# Side-chain swaps in a minibinder for a Leptocylindrus protein

The target is a protein from Leptocylindrus that contains a cytosolic fatty-acid binding protein domain. The sequence shown may be just one domain of it.

Target sequence: MTIEPTSSGAEASAGAEPRTCLNGVWKLDKTRGEPSMRGYLEVMGVDGLAIEAHEKGERDVDTLHHILLTGDTYRVKKTSRVNNLQEEFALGKETLTTLADGNRQKKTLVESENNTTVRICTHMPTVNGAAEVTDVKTLVHEDNGRVCMHQELIIKNLNNGKTKVTRRWFTPSSLTPEISFQNQDAGVLSI

Starting binder: QSEEEIEKLKKELTELLLKQWIEQLGPFFNVNEELKENMKFLIRKVVDKMFENPEEVEKYLKKLQ

Predicted complex (target, then binder):
């Protein structure tokens, strides 16, 4: 007899069905790959002390990526103690985004096949000139039956040729995505 | 006083680094007061640690010139 369903958004039990797509909340695995964004931030031109502060913030609180691929839309929310980013892109179309300074723009193209791989290509300004960023996130089924998300992040500064490849691994988070995506989805849909 | 002068330098460096961080990365984030306070706190911790080693302080300030 089922009296009450388990509350929606509760942590998934150990027996939860493995994910078949990138949708969901992903937690940075600090034990695999290169979990630090130091190299990426160095190519961006960020001061070394600020990078150290960023790394400290990522050690203190989990880095989470919330991903929602629905129809022709890619939504992502990235949170940590030092990051608060939420974006939405139409798949297959270039999007121009005015940066928060109200002046500079970045150009982003997001493509996805079968909701198990998403490729995000961005042309953006940095302190040291324009850069190209390729961010590929892939659902990976490991031999032990577990599911992870792999991120290959490549940044290239177009003025000086500096390049950094950062490879990070994410594990499924048992947290529910109802926090920001549900509120944002509800607000967007209610409009 | 020497302690007061050090505290003033730490505060000034922290604010400088926060300002630079906002200019460099802030355009890419939704920078609100909470994020600013988190980053300011973390930068201050890094600054405090650097000031424990006079050689690191001197090296960093020389780089700013």
């Amino acid at each position: 007899m089922t009296i009450e369903p388990t509350s929606s958004g509760a942590e998934a039990s150990a027996g939860a069905e493995p994910r078949t797509c990138l949708n969901g909340v992903w937690k940075l695995d600090k034990t695999r790959g290169e979990p630090s964004m130091r190299g990426y931030l160095e190519v961006m031109g960020v001061d070394g002390l600020a990078i150290e502060a960023h790394e400290k913030g990522e050690r203190d609180v989990d880095t989470l990526h919330h991903i929602l691929l629905t129809g022709d839309t890619y939504r992502v929310k990235k949170t940590s103690r030092v990051n608060n980013l939420q974006e939405e892109f139409a798949l297959g179309k270039e999007t121009l985004t005015t940066l928060a300074d109200g002046n500079r723009q970045k150009k982003t193209l997001v493509e996805s096949e079968n909701n198990t791989t998403v490729r995000i290509c961005t042309h953006m300004p940095t302190v040291n000139g324009a850069a190209e960023v390729t961010d590929v996130k892939t659902l990976v089924h490991e031999d032990n039956g577990r599911v992870c998300m792999h991120q290959e992040l490549i940044i290239k500064n177009l003025n000086n040729g500096k390049t950094k490849v950062t490879r990070r691994w994410f594990t499924p988070s048992s947290l529910t995505p109802e926090i920001s995506f549900q509120n944002q989805d509800a607000g967007v849909l209610s409009i | 006083q020497s302690e007061e002068e050090i505290e003033k330098l730490k505060k000034e460096l922290t604010e400088l680094l926060l300002k630079q961080w906002i200019e460099q990365l802030g355009p890419f984030f939704n920078v609100n007061e909470e994020l600013k306070e988190n980053m300011k706190f973390l930068i201050r911790k890094v600054v405090d640690k650097m000031f424990e080693n006079p050689e690191e302080v001197e090296k960093y300030l020389k780089k700013l010139q």

The site includes a helical stretch of the target running from Y40 to D60, along with strands and loops around V82, L99 and V127. The binder is a helical protein of 65 residues. All structures here are computed, and every outcome reflects a predicted interface rather than a measured affinity.

Each candidate carries one or more swaps in the binder and is compared with the template, the best design so far.

## Q20K, F28M and L42E

Binder Q20 grazes target D47, F28 lies against target M44, L99 and M124, and L42 against target A53, K56, G57 and R81. What happens when they become lysine, methionine and glutamate?

Result: The candidate is predicted to bind more weakly, so the template stays. K20 and E42 form salt bridges with target D47 and R81, but M28 loses target M124 and E42 loses target K56. The charge pairs may not repay the lost packing.

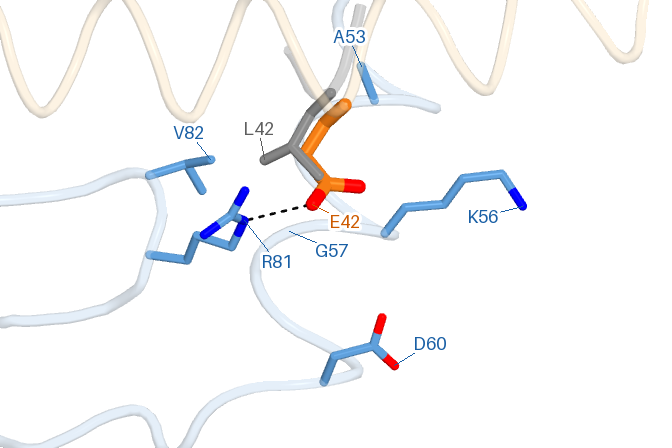
L42E near target A53, K56 and R81, with the old side chain gray, the new one orange and target residues blue. Each close-up shows one of several predicted models, with close polar atoms joined by dashes; some don't hold up in repeat predictions, and the text doesn't count them.

## L17W

Binder L17, in the first helix, rests on target L49. How does tryptophan fare here?

Result: Predicted binding is far weaker, and the swap is dropped. The binder finds no reliable placement, so new contacts cannot be read. The large ring may simply not fit.

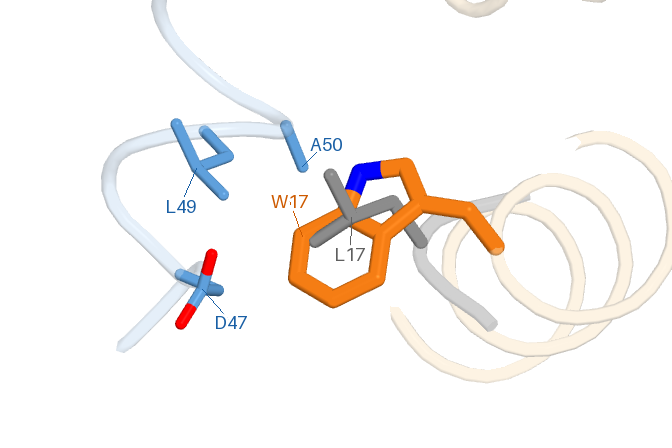
L17W with target D47, L49 and A50.

## N38D, L42I and Y60N

Binder N38 hydrogen-bonds to the backbone of target R81, L42 sits between target A53 and R81, and Y60 touches target D47 and L49. What do aspartate, isoleucine and asparagine do?

Result: This is expected to be a much weaker binder and is set aside. D38 trades its hydrogen bond for a salt bridge with target R81, I42 loses that arginine, and N60 hardly reaches target L49. The combined loss of packing may be responsible.

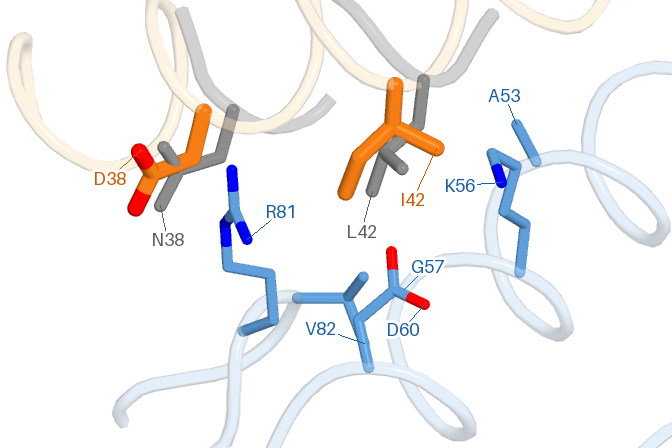
L42I and N38D with target A53, K56 and R81.

## Q24A, L25M and F29I

Binder Q24 touches target V127, L25 meets target L41 and V46, and the loop residue F29 leans on target N83. What follows from alanine, methionine and isoleucine?

Result: The candidate is predicted to bind more tightly and becomes the template. A24 makes only light contacts, M25 keeps target L41, and I29 keeps target N83. Binder P27 moves its backbone hydrogen bond from target A100 to K106, and binder F28 gains target Y40. Less bulk may let the helix end settle differently, though no swap can be credited alone.

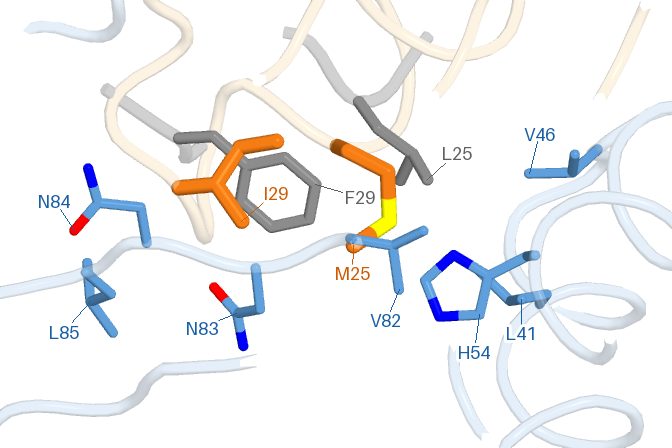
F29I and L25M with target L41, V46 and N83.

## F28M and N38T

Binder F28 now contacts target Y40, M44 and M124, while N38 bonds to the backbone of target R81. How do methionine and threonine compare?

Result: The pair is predicted to be advantageous and is carried forward. M28 retains target Y40 and M124, and T38 touches target R81 without the hydrogen bond. These contacts do not explain the gain. F28M also appears in an earlier, weaker candidate, so its surroundings or accompanying swaps probably matter.

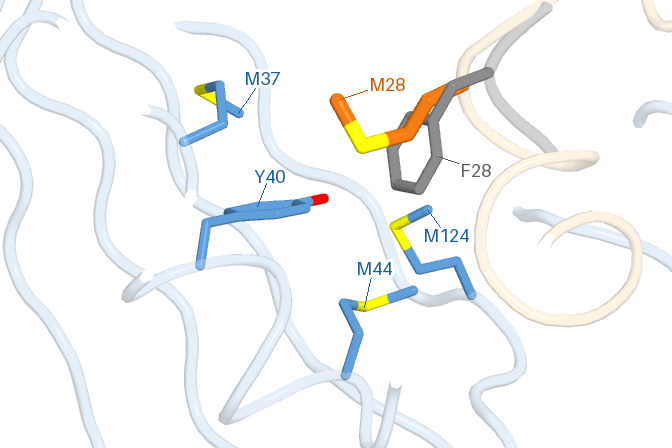
F28M with target Y40, M44 and M124.

## A24Q, T38I and V46A

Binder A24 touches target M44, T38 touches target R81, and V46 lies across target L49, E52 and A53. What if they become glutamine, isoleucine and alanine?

Result: Weaker binding is predicted, and the template stands. Q24 bonds to the backbone of target G45 and I38 keeps target R81, but A46 nearly loses touch with the target helix. That missing nonpolar contact is one plausible cost.

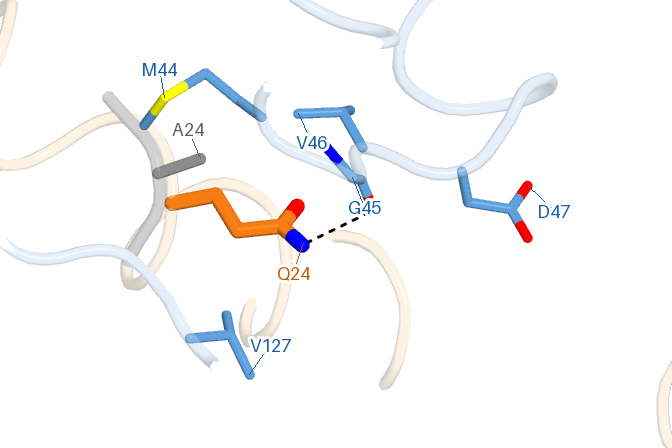
A24Q with target M44, G45, V46 and V127.

## N30Y

Binder N30, in the loop after the first helix, brushes target N84 and L85. What does tyrosine change?

Result: The swap is predicted to be tolerated, without displacing the template. Y30 touches target A100 and forms a backbone-to-backbone hydrogen bond with target N84. Asparagine makes that bond in the starting design too, so it needs no ring.

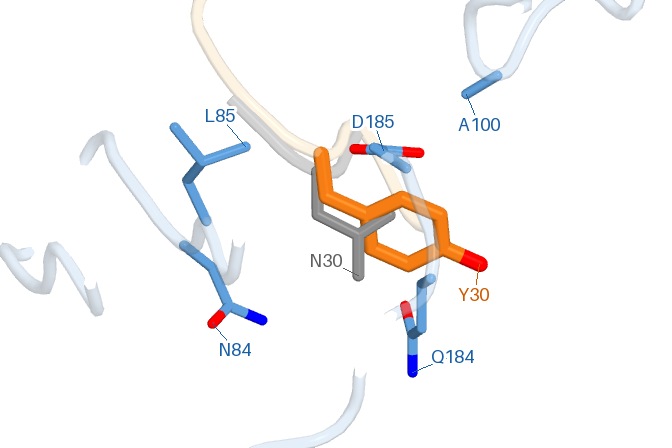
N30Y with target N84, L85 and A100.

## Q20P and L42F

Binder Q20 contacts target V46 and bonds to the backbone of target D47. Binder L42 meets target A53, K56 and R81. How do proline and phenylalanine fare?

Result: Predicted binding is about the same, and neither is kept. P20 loses the hydrogen bond, while F42 exchanges target R81 for G57. New packing elsewhere, including binder W21 on target V46, may offset the losses.

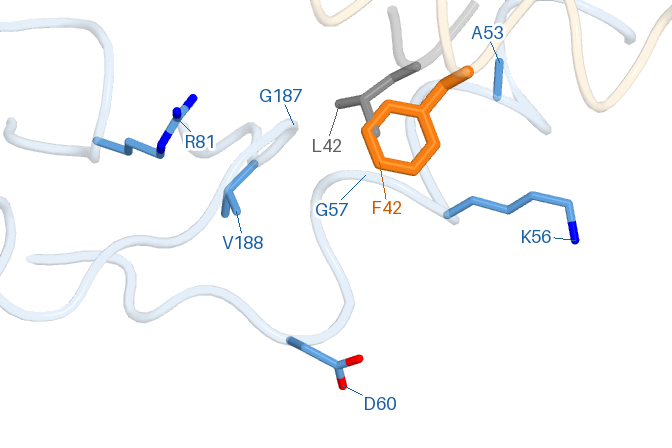
L42F with target A53, K56, G57 and R81.

## E23R and Y60E

Binder E23 lies at the fringe of target R104, T126 and V127, and Y60 hydrogen-bonds to target D47. What happens with arginine and glutamate?

Result: The pair is predicted to be damaging and is discarded. R23 gains backbone hydrogen bonds but brings positive charge near target R104, while E60 brings negative charge near target D47. Repulsion at either place could outweigh the gains.

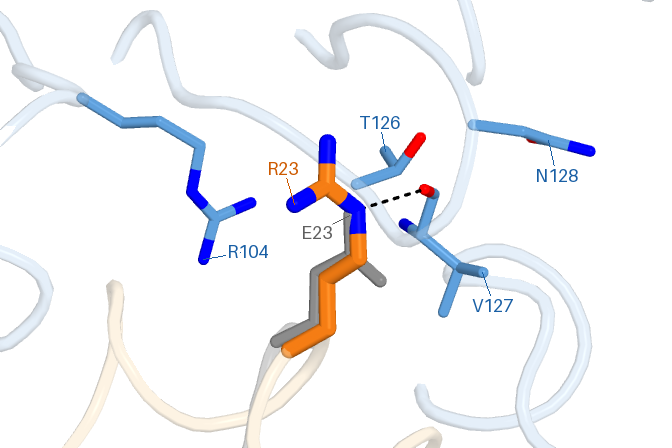
E23R with target R104, T126 and V127.

## Y60L

Binder Y60, in the third helix, bonds to target D47 and rests on target L49. What is the effect of leucine alone?

Result: The swap is predicted to be neutral, so tyrosine stays. L60 makes no lasting target contact, which suggests that the tyrosine's hydrogen bond and packing contribute little.

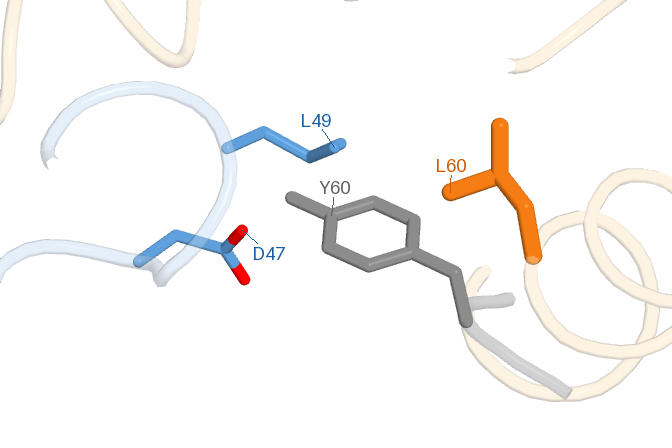
Y60L with target D47 and L49.

## Q20M and L42M

Binder Q20 meets target V46 and D47, and L42 meets target A53, K56 and R81. How does methionine do at both positions?

Result: Little change in binding is expected, and the template remains. M20 keeps the packing without the hydrogen bond. M42 retains only target K56, while binder I43 gains target A50. Both positions seem to accept flexible nonpolar side chains.

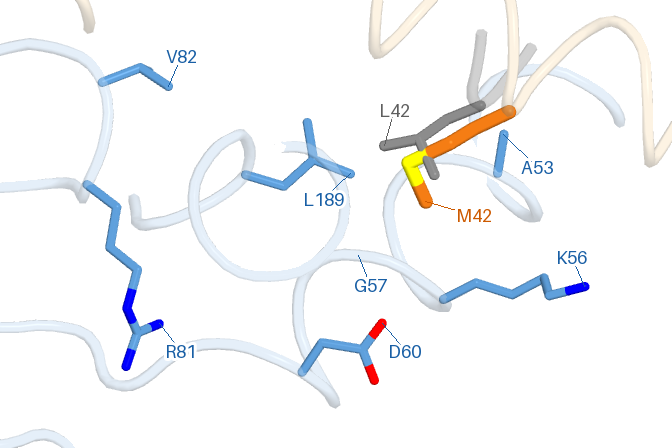
L42M with target A53, K56 and R81.

## L17H, E23R and L64F

Binder L17 nestles against target D47, L49 and A50, E23 is near target R104, and L64 grazes target D47. What do histidine, arginine and phenylalanine bring?

Result: The candidate is expected to be a weaker binder and is not kept. H17 bonds to target D47 but loses target A50, R23 again approaches target R104, and F64 has no stable contact. Lost nonpolar packing and charge repulsion are both possible causes.

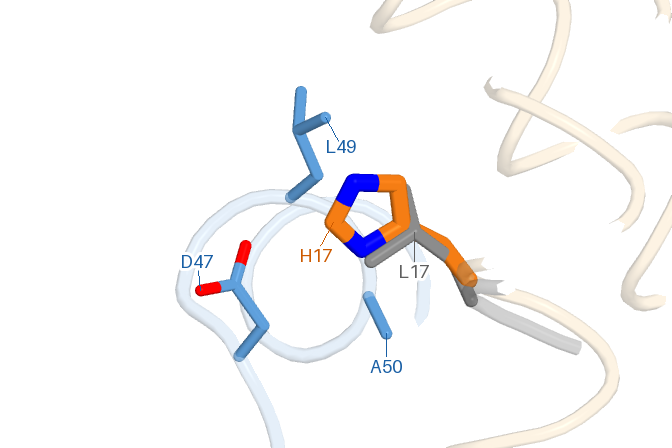
L17H with target D47, L49 and A50.

## L35I

Binder L35, in the second helix, sits on target V82. Does its isomer isoleucine behave differently?

Result: Predicted binding is essentially unchanged, and leucine is retained. I35 keeps target V82 and adds target N83 and N84. A similarly sized nonpolar group appears to serve equally well.

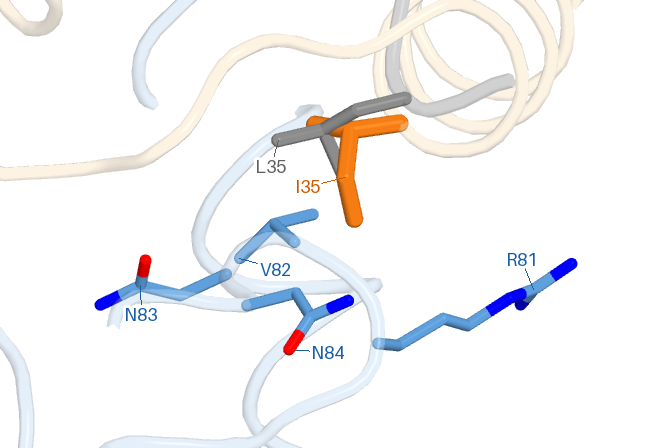
L35I with target V82, N83 and N84.

## L13A and L35N

Binder L13 just reaches target L49, and L35 covers target V82. What comes of alanine and asparagine?

Result: The candidate is predicted to bind more weakly, leaving the template in place. A13 has no regular target contact, and N35 only skims target V82. A polar amide probably suits valine poorly, though L13A may also contribute.

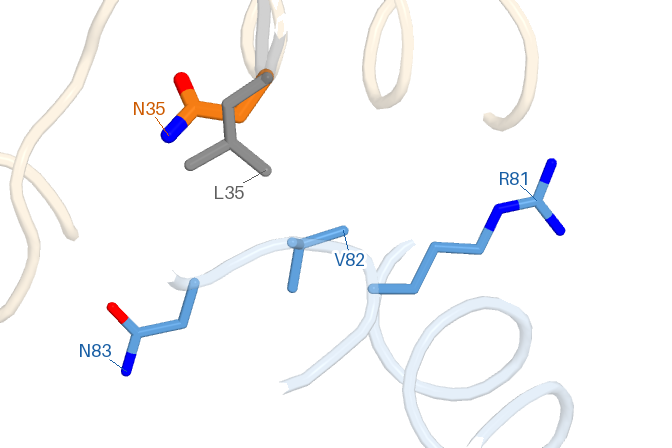
L35N with target R81, V82 and N83.

## N32T

Binder N32 lies in the loop between the first two helices, with no consistent target contact. What does threonine do?

Result: This is expected to be a stronger binder, and it becomes the template. T32 only brushes target N84, but binder M39 gains target V82 and binder V46 gains target K56. The effect may be indirect, with the loop adjusting how the second helix sits.

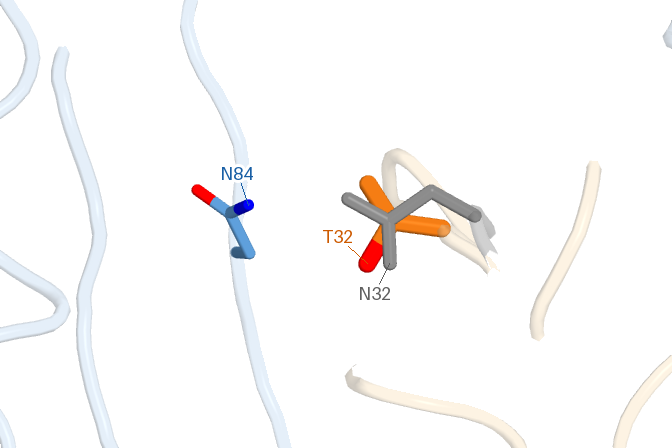
N32T with target N84.

## L35Y, I43L and Y60F

Binder L35 touches target V82, I43 touches target A53, and Y60 contacts target D47 and L49. How do tyrosine, leucine and phenylalanine work together?

Result: Much weaker binding is predicted, and the swaps are dropped. Y35 spreads over target R81, V82 and N84, L43 adds target A50, and F60 loses target D47. Binder E23 also loses a salt bridge to target R104. Since Y60L is tolerated, crowding at 35 or 43 seems a likelier cause than the missing hydroxyl.

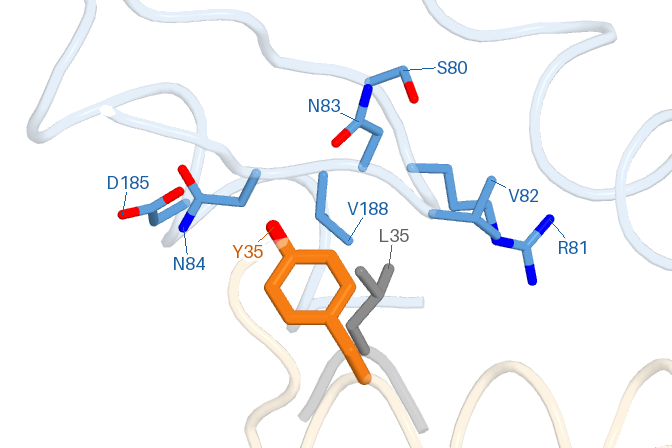
L35Y with target R81, V82 and N84.

## F41Y

Binder F41 makes glancing contact with target R81. What does adding a hydroxyl do?

Result: The swap is predicted to make no real difference and is not adopted. Y41 touches target R81 just as lightly, suggesting a peripheral position.

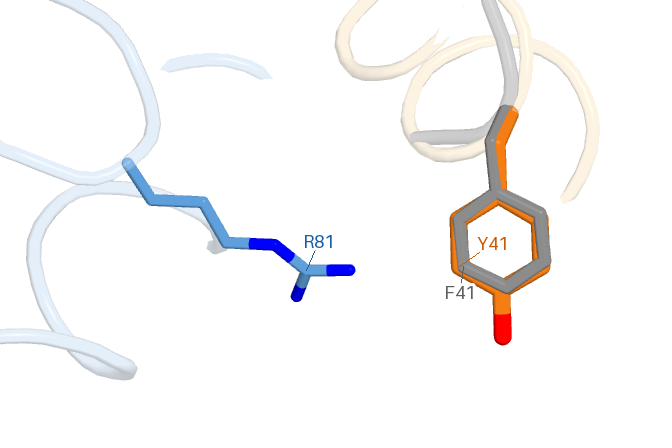
F41Y with target R81.

## E23N, A24Y and L42H

Binder E23 pairs with target R104, A24 touches target M44, and L42 lies on target A53 and R81. What follows from asparagine, tyrosine and histidine?

Result: The combination is predicted to be very damaging, and the template is kept. N23 gives up the salt bridge, Y24 extends to target T126 and V127, and H42 loses target R81. The binder shifts, and its N30 loses the backbone bond to target N84. The ring at 24 may push it out of place, but that swap is not isolated.

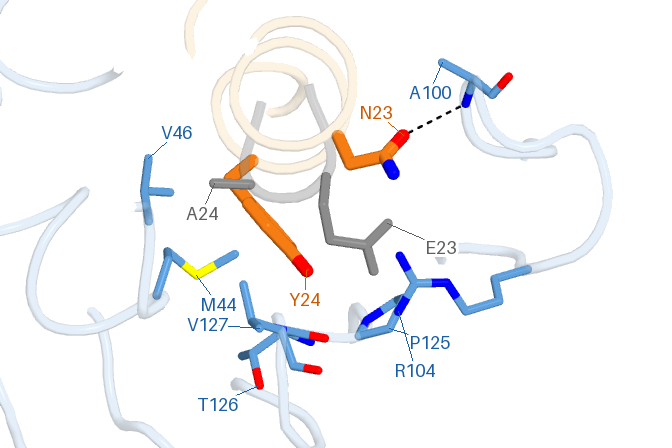
A24Y and E23N with target M44, R104, T126 and V127.

## The final design

The best design carries Q24A, L25M, F28M, F29I, N32T and N38T. It is predicted to bind far more tightly than the starting binder, with a confidently modelled interface.

Final sequence: QSEEEIEKLKKELTELLLKQWIEAMGPMINVTEELKETMKFLIRKVVDKMFENPEEVEKYLKKLQ

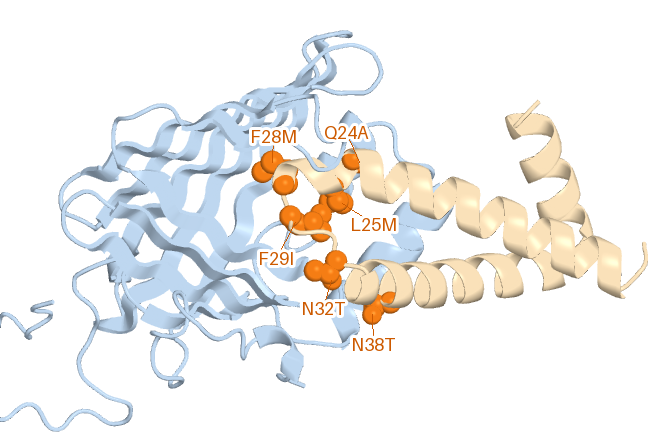
The final complex, with the target pale blue, the binder pale orange and side chains that differ from the start as orange spheres.

## What does this target want from a binder?

The predictions favor moderately sized nonpolar side chains along the target's helical stretch. Binder L17, V46 and M50 gather around target L49, M39, L42 and I43 cover target A53, and M25 and M28 meet target Y40. Position 42 also accepts phenylalanine or methionine in the combinations tried.

Near the binder's first loop, they favor alanine at 24, isoleucine at 29, threonine at 32 and 38, and leucine or isoleucine at 35 against target V82. Of these, only T32 shows a benefit on its own. Binder E23 complements target R104, and backbone hydrogen bonds link binder P27 and N30 to target K106 and N84. Binder positions 20, 30, 41 and 60 allow some variety.

The predictions disfavor tryptophan at binder position 17. On the less certain evidence of combined swaps, they also disfavor large rings at 24 and 35, polar residues at 17, 35 and 42, alanine at 46, and like charges beside target R104 or D47. An added salt bridge or hydrogen bond does not by itself ensure tighter predicted binding.